# Side-chain swaps in a minibinder against a DUF5071 protein

The target was a DUF5071 domain-containing protein from Bacillales.

Target sequence: MLKKGWVYLEASVEQLLTLSEEEKRSNLPFVLEWLKVGEIERNEGLAELLLQYPAEITPFIFELLEGEAMDYDLKKWMMENVICKLPFFVKIALEEQLQRIAQLPTDEERKRKLHEVAQTVLDSFI

Starting minibinder: SSERFAKKMKETAKTVVELLRPGKNPSKEEIEEAIKLVEELKELGMDPEDADEMLKYLEDKLNQ

Co-folded model of the target and the binder:
């Protein structure tokens, strides 16, 4: 890439999707950081990119699902667009975090119906 | 028992996810041990498509 910070945090998801596998992997930590701080648009293209690296994004997902101070709108977007489509073994690894949200949602999680989304993902394990 | 099988499957899935973390550089022995665990689950009745998916990720990592 010709610039550090990938054109100053304004890189489009379309540009990311055109990169080689090696370039995508090397940029994935930056993409996840931009997602965490709200510097990248949450759209279908981004979900497509993340789902190409399901194991690699799992630590970020653990942090997101366990965090009480995390962006609850991001949590909802991830659960509805990414987590529900993850490979079986990744979903199994997230079972405890999903059970907590389904059974013991925080007030903010409940307002956004995240307990219902978590239960839907858990039901897919059957 | 089915409860014991489910626990083994969950523990194995967590092991695989841990080995595949970004920046992780697991030893060949660690990856081969995870492959063995998945093959045991497959023999115990795990859905072969699910098992083969896990094996694909592990084998790709082994060959890096």
């Amino acid at each position: 890439m010709l610039k550090k910070g990938w054109v100053y945090l304004e890189a489009s998801v379309e540009q990311l999707l055109t990169l080689s596998e090696e370039e995508k992997r090397s940029n994935l930590p930056f993409v996840l950081e931009w997602l965490k701080v709200g510097e990248i648009e949450r759209n279908e293209g981004l979900a497509e990119l993340l789902l190409q690296y399901p194991a690699e994004i799992t630590p970020f997902i653990f942090e997101l699902l366990e965090g009480e101070a995390m962006d609850y709108d991001l949590k909802k977007w991830m659960m509805e667009n990414v987590i529900c489509k993850l490979p079986f073994f990744v979903k199994i690894a997230l079972e405890e975090q999903l059970q907590r949200i389904a059974q013991l949602p925080t007030d903010e999680e409940r307002k956004r119906k995240l307990h219902e989304v978590a239960q839907t993902v858990l039901d897919s394990f059957i | 028992s089915s409860e014991r099988f489910a626990k083994k499957m969950k523990e194995t899935a967590k092991t695989v996810v841990e080995l595949l973390r970004p920046g992780k550089n697991p030893s060949k022995e660690e990856i081969e041990e995870a492959i063995k665990l998945v093959e045991e689950l497959k023999e115990l009745g795990m859905d072969p498509e699910d098992a083969d998916e896990m094996l694909k990720y592990l084998e790709d990592k082994l060959n890096q």

All structures and changes in binding described here came from computation, not from measurement.

## Round 1: valine 16 to leucine

Swapping the binder's valine 16 to leucine left predicted binding about the same. Both side chains reached from helix 1 to the target's Phe89, and the extra carbon found no new partner. The starting design remained the parent sequence, the best so far and the basis for the next swap.

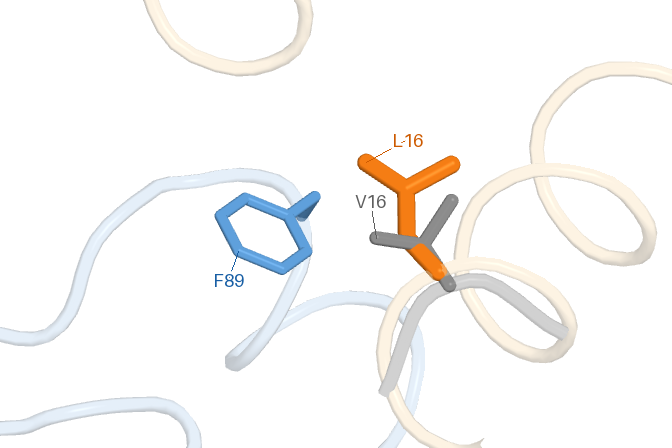
Valine 16 to leucine beside Phe89, with the old side chain gray, the new one orange and the target blue. These views use one predicted model apiece and draw its polar contacts as dashes; the text goes by what most predictions agree on, which may be fewer bonds.

## Round 2: methionine 9 to leucine, methionine 46 to isoleucine

Changing methionine 9 to leucine and methionine 46 to isoleucine made little difference to predicted binding. Position 9, in helix 1, and position 46, in a loop, both lay against the target's Phe88 before and after. The branched replacements seemed to supply similar hydrophobic cover, and neither was kept.

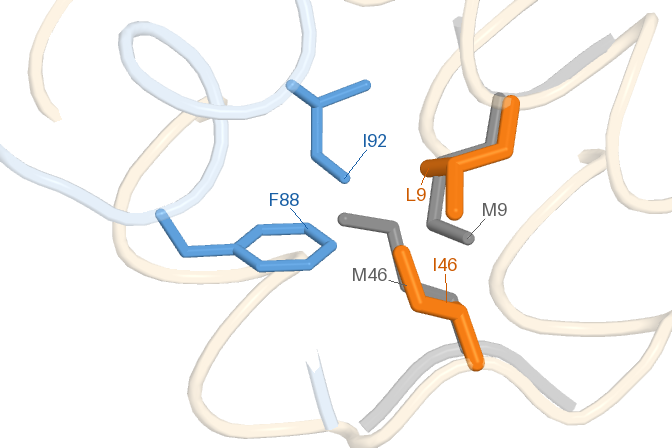
Methionine 9 to leucine and methionine 46 to isoleucine, with the target's Phe88 and Ile92.

## Round 3: lysine 10 to alanine, glutamate 53 to lysine

Predicted binding was weaker with lysine 10 changed to alanine and glutamate 53 to lysine. Lys10 had touched the target's Ile92 and formed a salt bridge with Glu95, while Glu53, in binder helix 3, had rested on Pro87. The variant could not be placed reliably on the target. Losing the salt bridge or reversing the charge at 53 could have been responsible, and both swaps were dropped.

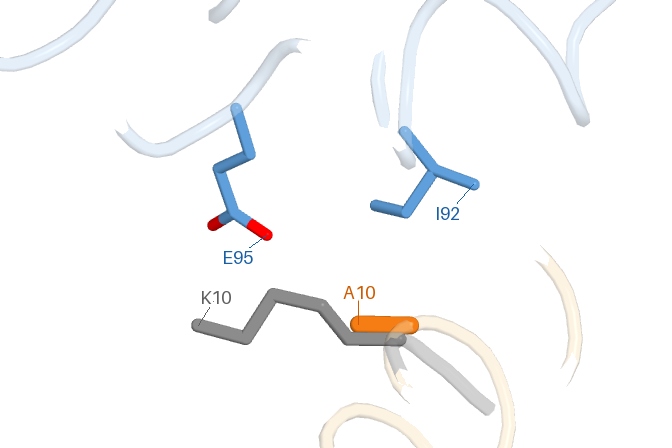
Lysine 10 to alanine, with the target's Ile92 and Glu95.

## Round 4: aspartate 50 to histidine

The swap of aspartate 50 to histidine was predicted to boost binding. This helix 3 position met the target's Phe88 in both versions. A largely uncharged ring probably suited that aromatic neighbor better than a carboxylate, which is costly to shield from water. His50 entered the parent sequence.

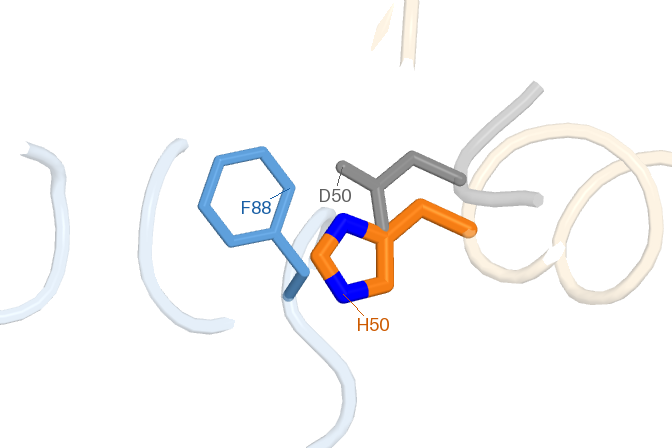
Aspartate 50 to histidine next to the target's Phe88.

## Round 5: tyrosine 57 to lysine

With tyrosine 57 changed to lysine, predicted binding was far weaker. The tyrosine, in helix 3, had lain against the target's Pro54 and Phe89, and without it no dependable binding arrangement emerged. A charged, flexible chain was probably a poor match for those nonpolar rings. Tyr57 stayed.

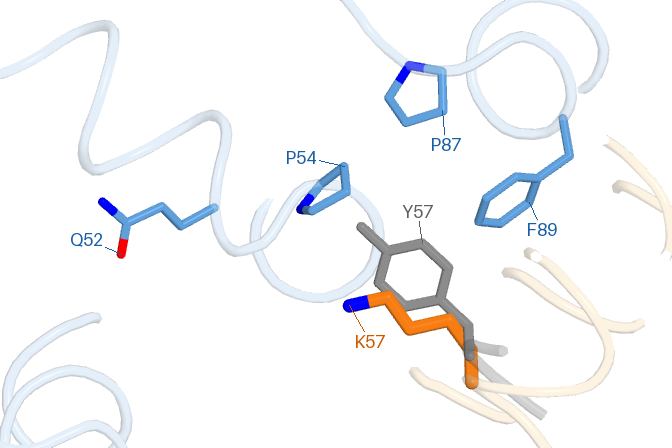
Tyrosine 57 to lysine among the target's Gln52, Pro54, Pro87 and Phe89.

## Round 6: lysine 14 to leucine

Changing lysine 14 to leucine gave stronger predicted binding. Lys14, in helix 1, had touched the target's Ala93 and paired with Glu96. Leucine kept the Ala93 contact, while the binder's Lys10 took over the salt bridge to Glu96 and stopped packing against Glu95. The gain may have come from giving Ala93 a fully nonpolar neighbor while Glu96 still had a partner. Leu14 was carried forward.

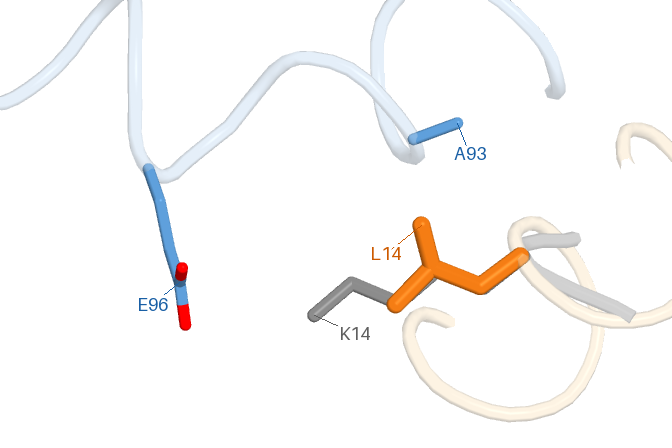
Lysine 14 to leucine, with the target's Ala93 and Glu96.

## Round 7: alanine 13 to serine

Swapping alanine 13 to serine had no clear effect on predicted binding. From helix 1, either residue touched the target's Phe89 and Ile92. Serine was apparently small enough to fit without its hydroxyl adding anything, and the parent sequence kept alanine.

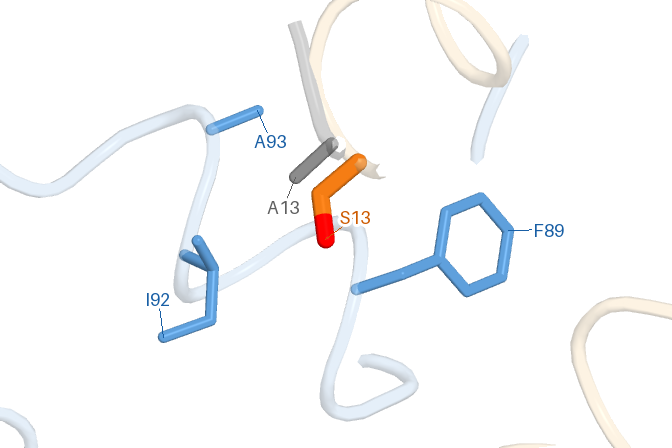
Alanine 13 to serine near the target's Phe89, Ile92 and Ala93.

## Round 8: glutamate 53 to serine, methionine 54 to leucine

Together, glutamate 53 to serine and methionine 54 to leucine were predicted to diminish binding sharply. In the parent sequence, Glu53 touched the target's Pro87 and hydrogen-bonded to the backbone of Phe88, while Met54 pressed against Phe89. The variant's position on the target was uncertain. Serine may have been too short for that hydrogen bond, or leucine the wrong shape for Phe89. Both were discarded.

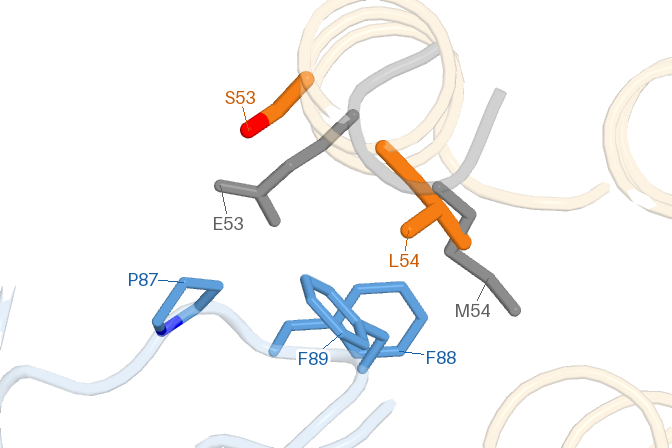
Glutamate 53 to serine and methionine 54 to leucine, with the target's Pro87, Phe88 and Phe89.

## Round 9: tyrosine 57 to methionine

Predicted binding became much weaker when tyrosine 57 was changed to methionine. The new side chain still reached the target's Pro54 and Phe89, so the contacts did not explain the drop. In this parent sequence, a flat ring may have fitted them more closely than a flexible chain. Tyrosine was retained.

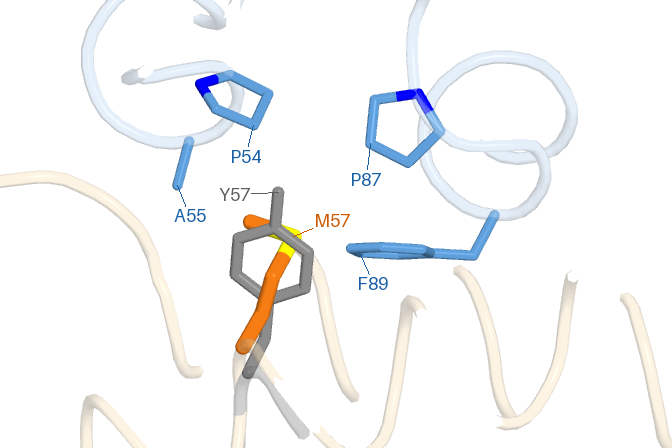
Tyrosine 57 to methionine among the target's Pro54, Ala55, Pro87 and Phe89.

## Round 10: alanine 13 to phenylalanine, proline 22 to lysine

Changing alanine 13 to phenylalanine and proline 22 to lysine made predicted binding far weaker. Ala13 had sat against the target's Phe89 and Ile92, and Pro22, in a binder loop, against Glu56. No convincing complex was obtained for the variant. A bulky ring may have overfilled a space that accepted alanine and serine, though losing proline could also have loosened the loop. Neither swap went forward.

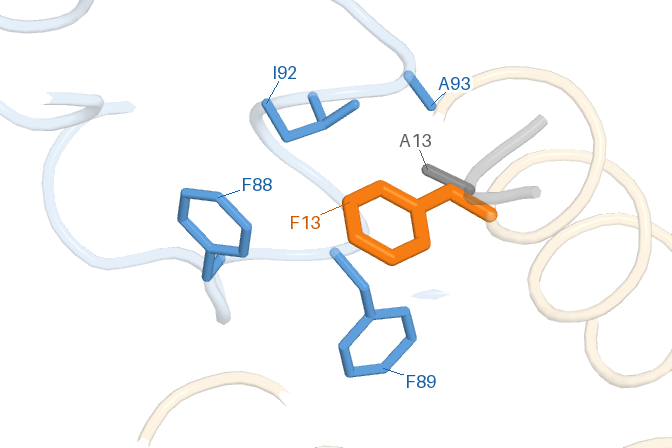
Alanine 13 to phenylalanine, with the target's Phe88, Phe89, Ile92 and Ala93.

## Round 11: methionine 9 to leucine, valine 16 to alanine

The pairing of methionine 9 to leucine with valine 16 to alanine was predicted to boost binding. Leu9 kept the contact with the target's Phe88 and added Ile92, while Ala16 still touched Phe89. The smaller residue at 16 may have let helix 1 settle more snugly. Leu9 had brought no gain in round 2, but its companion swap and parent sequence differed there, so the credit could not be divided. Both swaps were adopted.

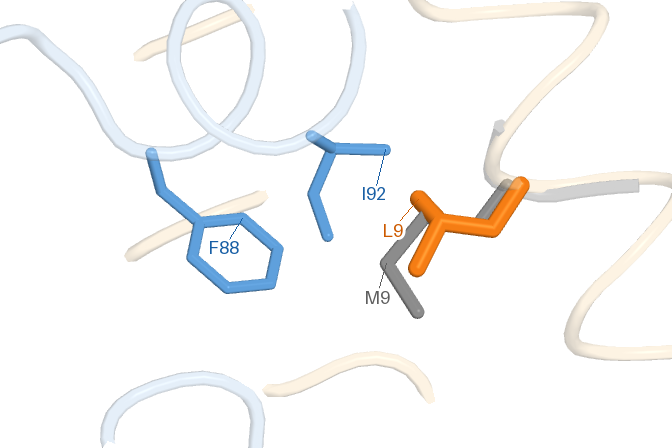
Methionine 9 to leucine beside the target's Phe88 and Ile92.

## Round 12: histidine 50 to tyrosine

Swapping histidine 50 to tyrosine left predicted binding much weaker. Tyrosine still met the target's Phe88, and the contacts offered no clear cause. Since histidine had outperformed both aspartate and tyrosine, the site may have favored a compact ring with little charge. His50 remained.

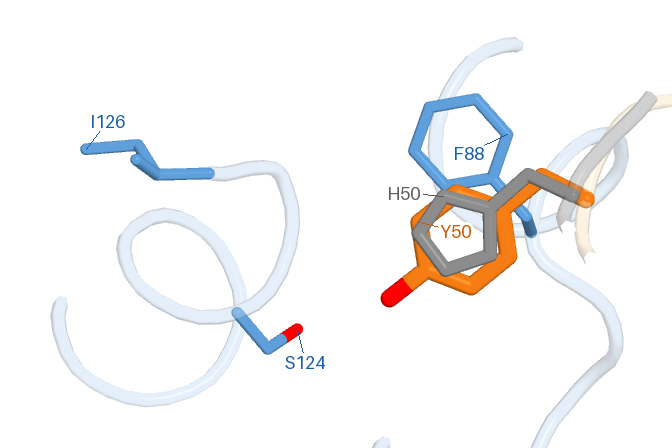
Histidine 50 to tyrosine, with the target's Phe88, Ser124 and Ile126.

## Round 13: leucine 9 to phenylalanine

Changing leucine 9 to phenylalanine was predicted to diminish binding greatly. Leucine had nestled against the target's Phe88 and Ile92, whereas the variant had no well-defined placement. A rigid ring was probably too bulky for a spot that accommodated leucine and methionine, and the swap was set aside.

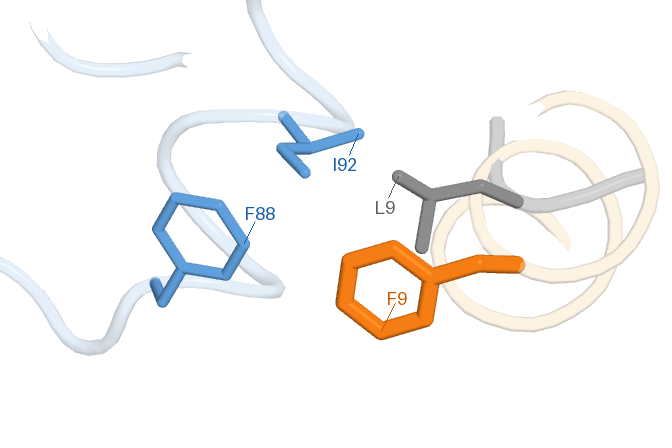
Leucine 9 to phenylalanine near the target's Phe88 and Ile92.

## Round 14: leucine 9 to tyrosine

With leucine 9 changed to tyrosine, predicted binding was far weaker. Tyr9 did touch the target's Phe88 and Ile92, but the neighboring binder residue Lys10 lost its packing and salt bridge with Glu96. This suggested that a large ring at 9 displaced helix 1, which would also fit the phenylalanine result. Leu9 stayed.

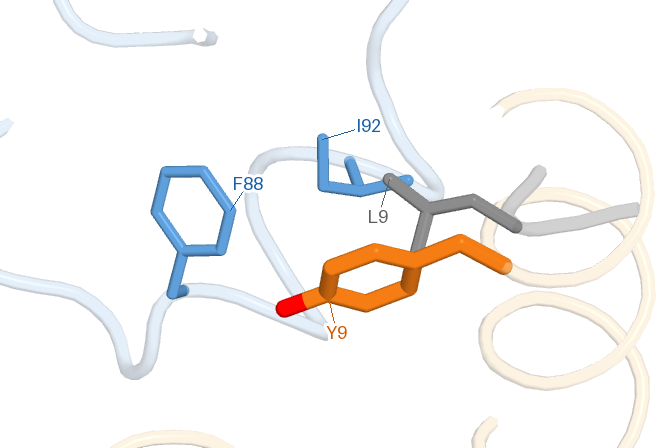
Leucine 9 to tyrosine against the target's Phe88 and Ile92.

## Round 15: alanine 13 to serine, lysine 24 to serine

Predicted binding was stronger after changing alanine 13 to serine and lysine 24 to serine. Ser13 kept alanine's contacts with the target's Phe89 and Ile92 but lost the one with Ala93. Position 24, in a loop, had no lasting hold on the target either way, so the contacts did not account for the gain. Ser13 alone had been neutral in round 7, leaving either the loop swap or the changed surroundings as possible causes. Both serines joined the parent sequence.

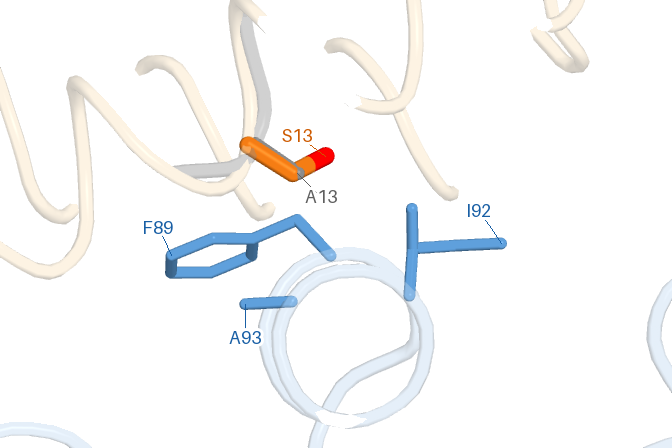
Alanine 13 to serine, with the target's Phe89, Ile92 and Ala93.

## Round 16: threonine 15 to leucine

Swapping threonine 15 to leucine left predicted binding essentially unchanged. Although in helix 1, neither residue made a consistent contact with the target, so the added hydrophobic surface presumably had nothing there to cover. Threonine was kept.

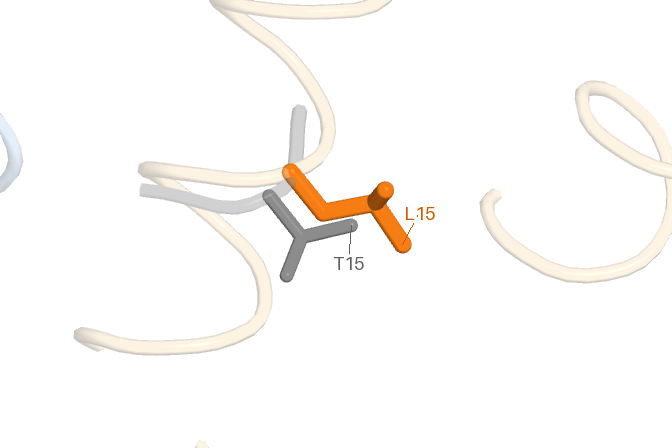
Threonine 15 to leucine, with no target residue close enough to be drawn.

## Round 17: tyrosine 57 to methionine

Changing tyrosine 57 to methionine in the current parent sequence left predicted binding about level. Tyrosine now touched the target's Pro54, Pro87 and Phe89, and methionine kept all but Pro87. The contacts did not explain why a swap so costly in round 9 was tolerated here. The intervening swaps at binder positions 9, 13, 16 and 24 may have made the interface less dependent on this ring. Tyr57 stayed.

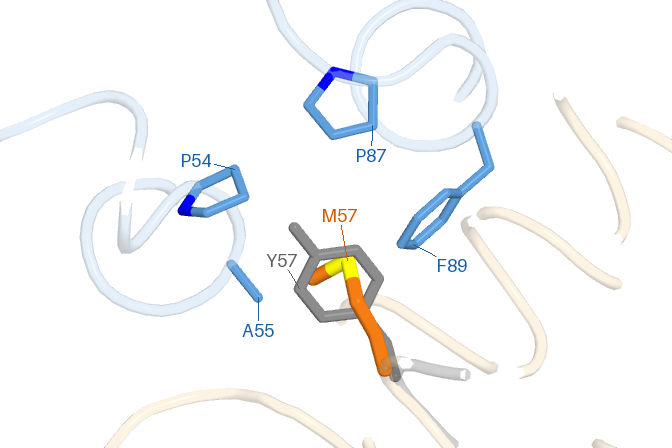
Tyrosine 57 to methionine, with the target's Pro54, Ala55, Pro87 and Phe89.

## The resulting design

The best design was the parent sequence from round 15, carrying the new residues Leu9, Ser13, Leu14, Ala16, Ser24 and His50. Its interface was modelled with confidence, and its predicted binding was far stronger than that of the starting design.

Final sequence: SSERFAKKLKETSLTAVELLRPGSNPSKEEIEEAIKLVEELKELGMDPEHADEMLKYLEDKLNQ

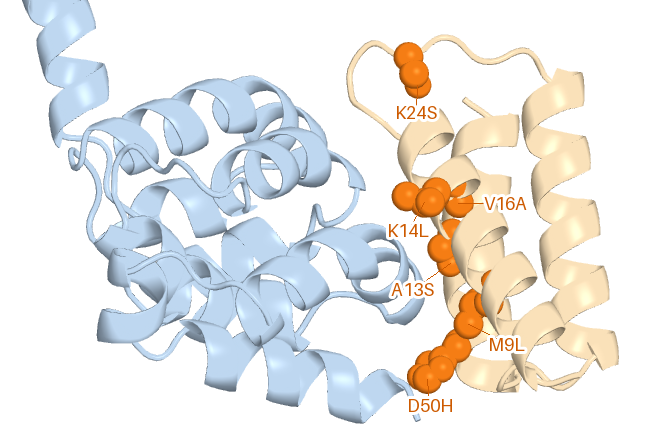
The final complex, with the target pale blue, the binder pale orange and the side chains that differ from the start as orange spheres.

## What this target wants from a binder

The predictions favored close, mostly nonpolar packing around the target's Phe88 and Phe89. Binder residues Leu9, Met46 and His50 covered Phe88, while Ser13, Ala16, Val17, Leu20, Met54 and Tyr57 surrounded Phe89. Toward the edges, binder Leu14 met the target's Ala93, Lys10 paired with Glu96, Glu53 rested on Pro87, and Pro22 touched Glu56 and Pro59.

The preferred side chains were aliphatic at 9 and 14, small at 13 and a compact ring at 50, with alanine at 16 doing well alongside Leu9. Tyrosine was the safest choice at 57, since methionine matched it in only one setting. Lys10, Pro22, Glu53 and Met54 looked worth keeping, although each was replaced only as part of a pair.

The predictions argued against aromatic rings at 9, aspartate or tyrosine at 50, lysine at 57 and probably bulk at 13. Enlarging a side chain to leucine at 15 or 16 brought nothing, suggesting that fit mattered more than added hydrophobic surface.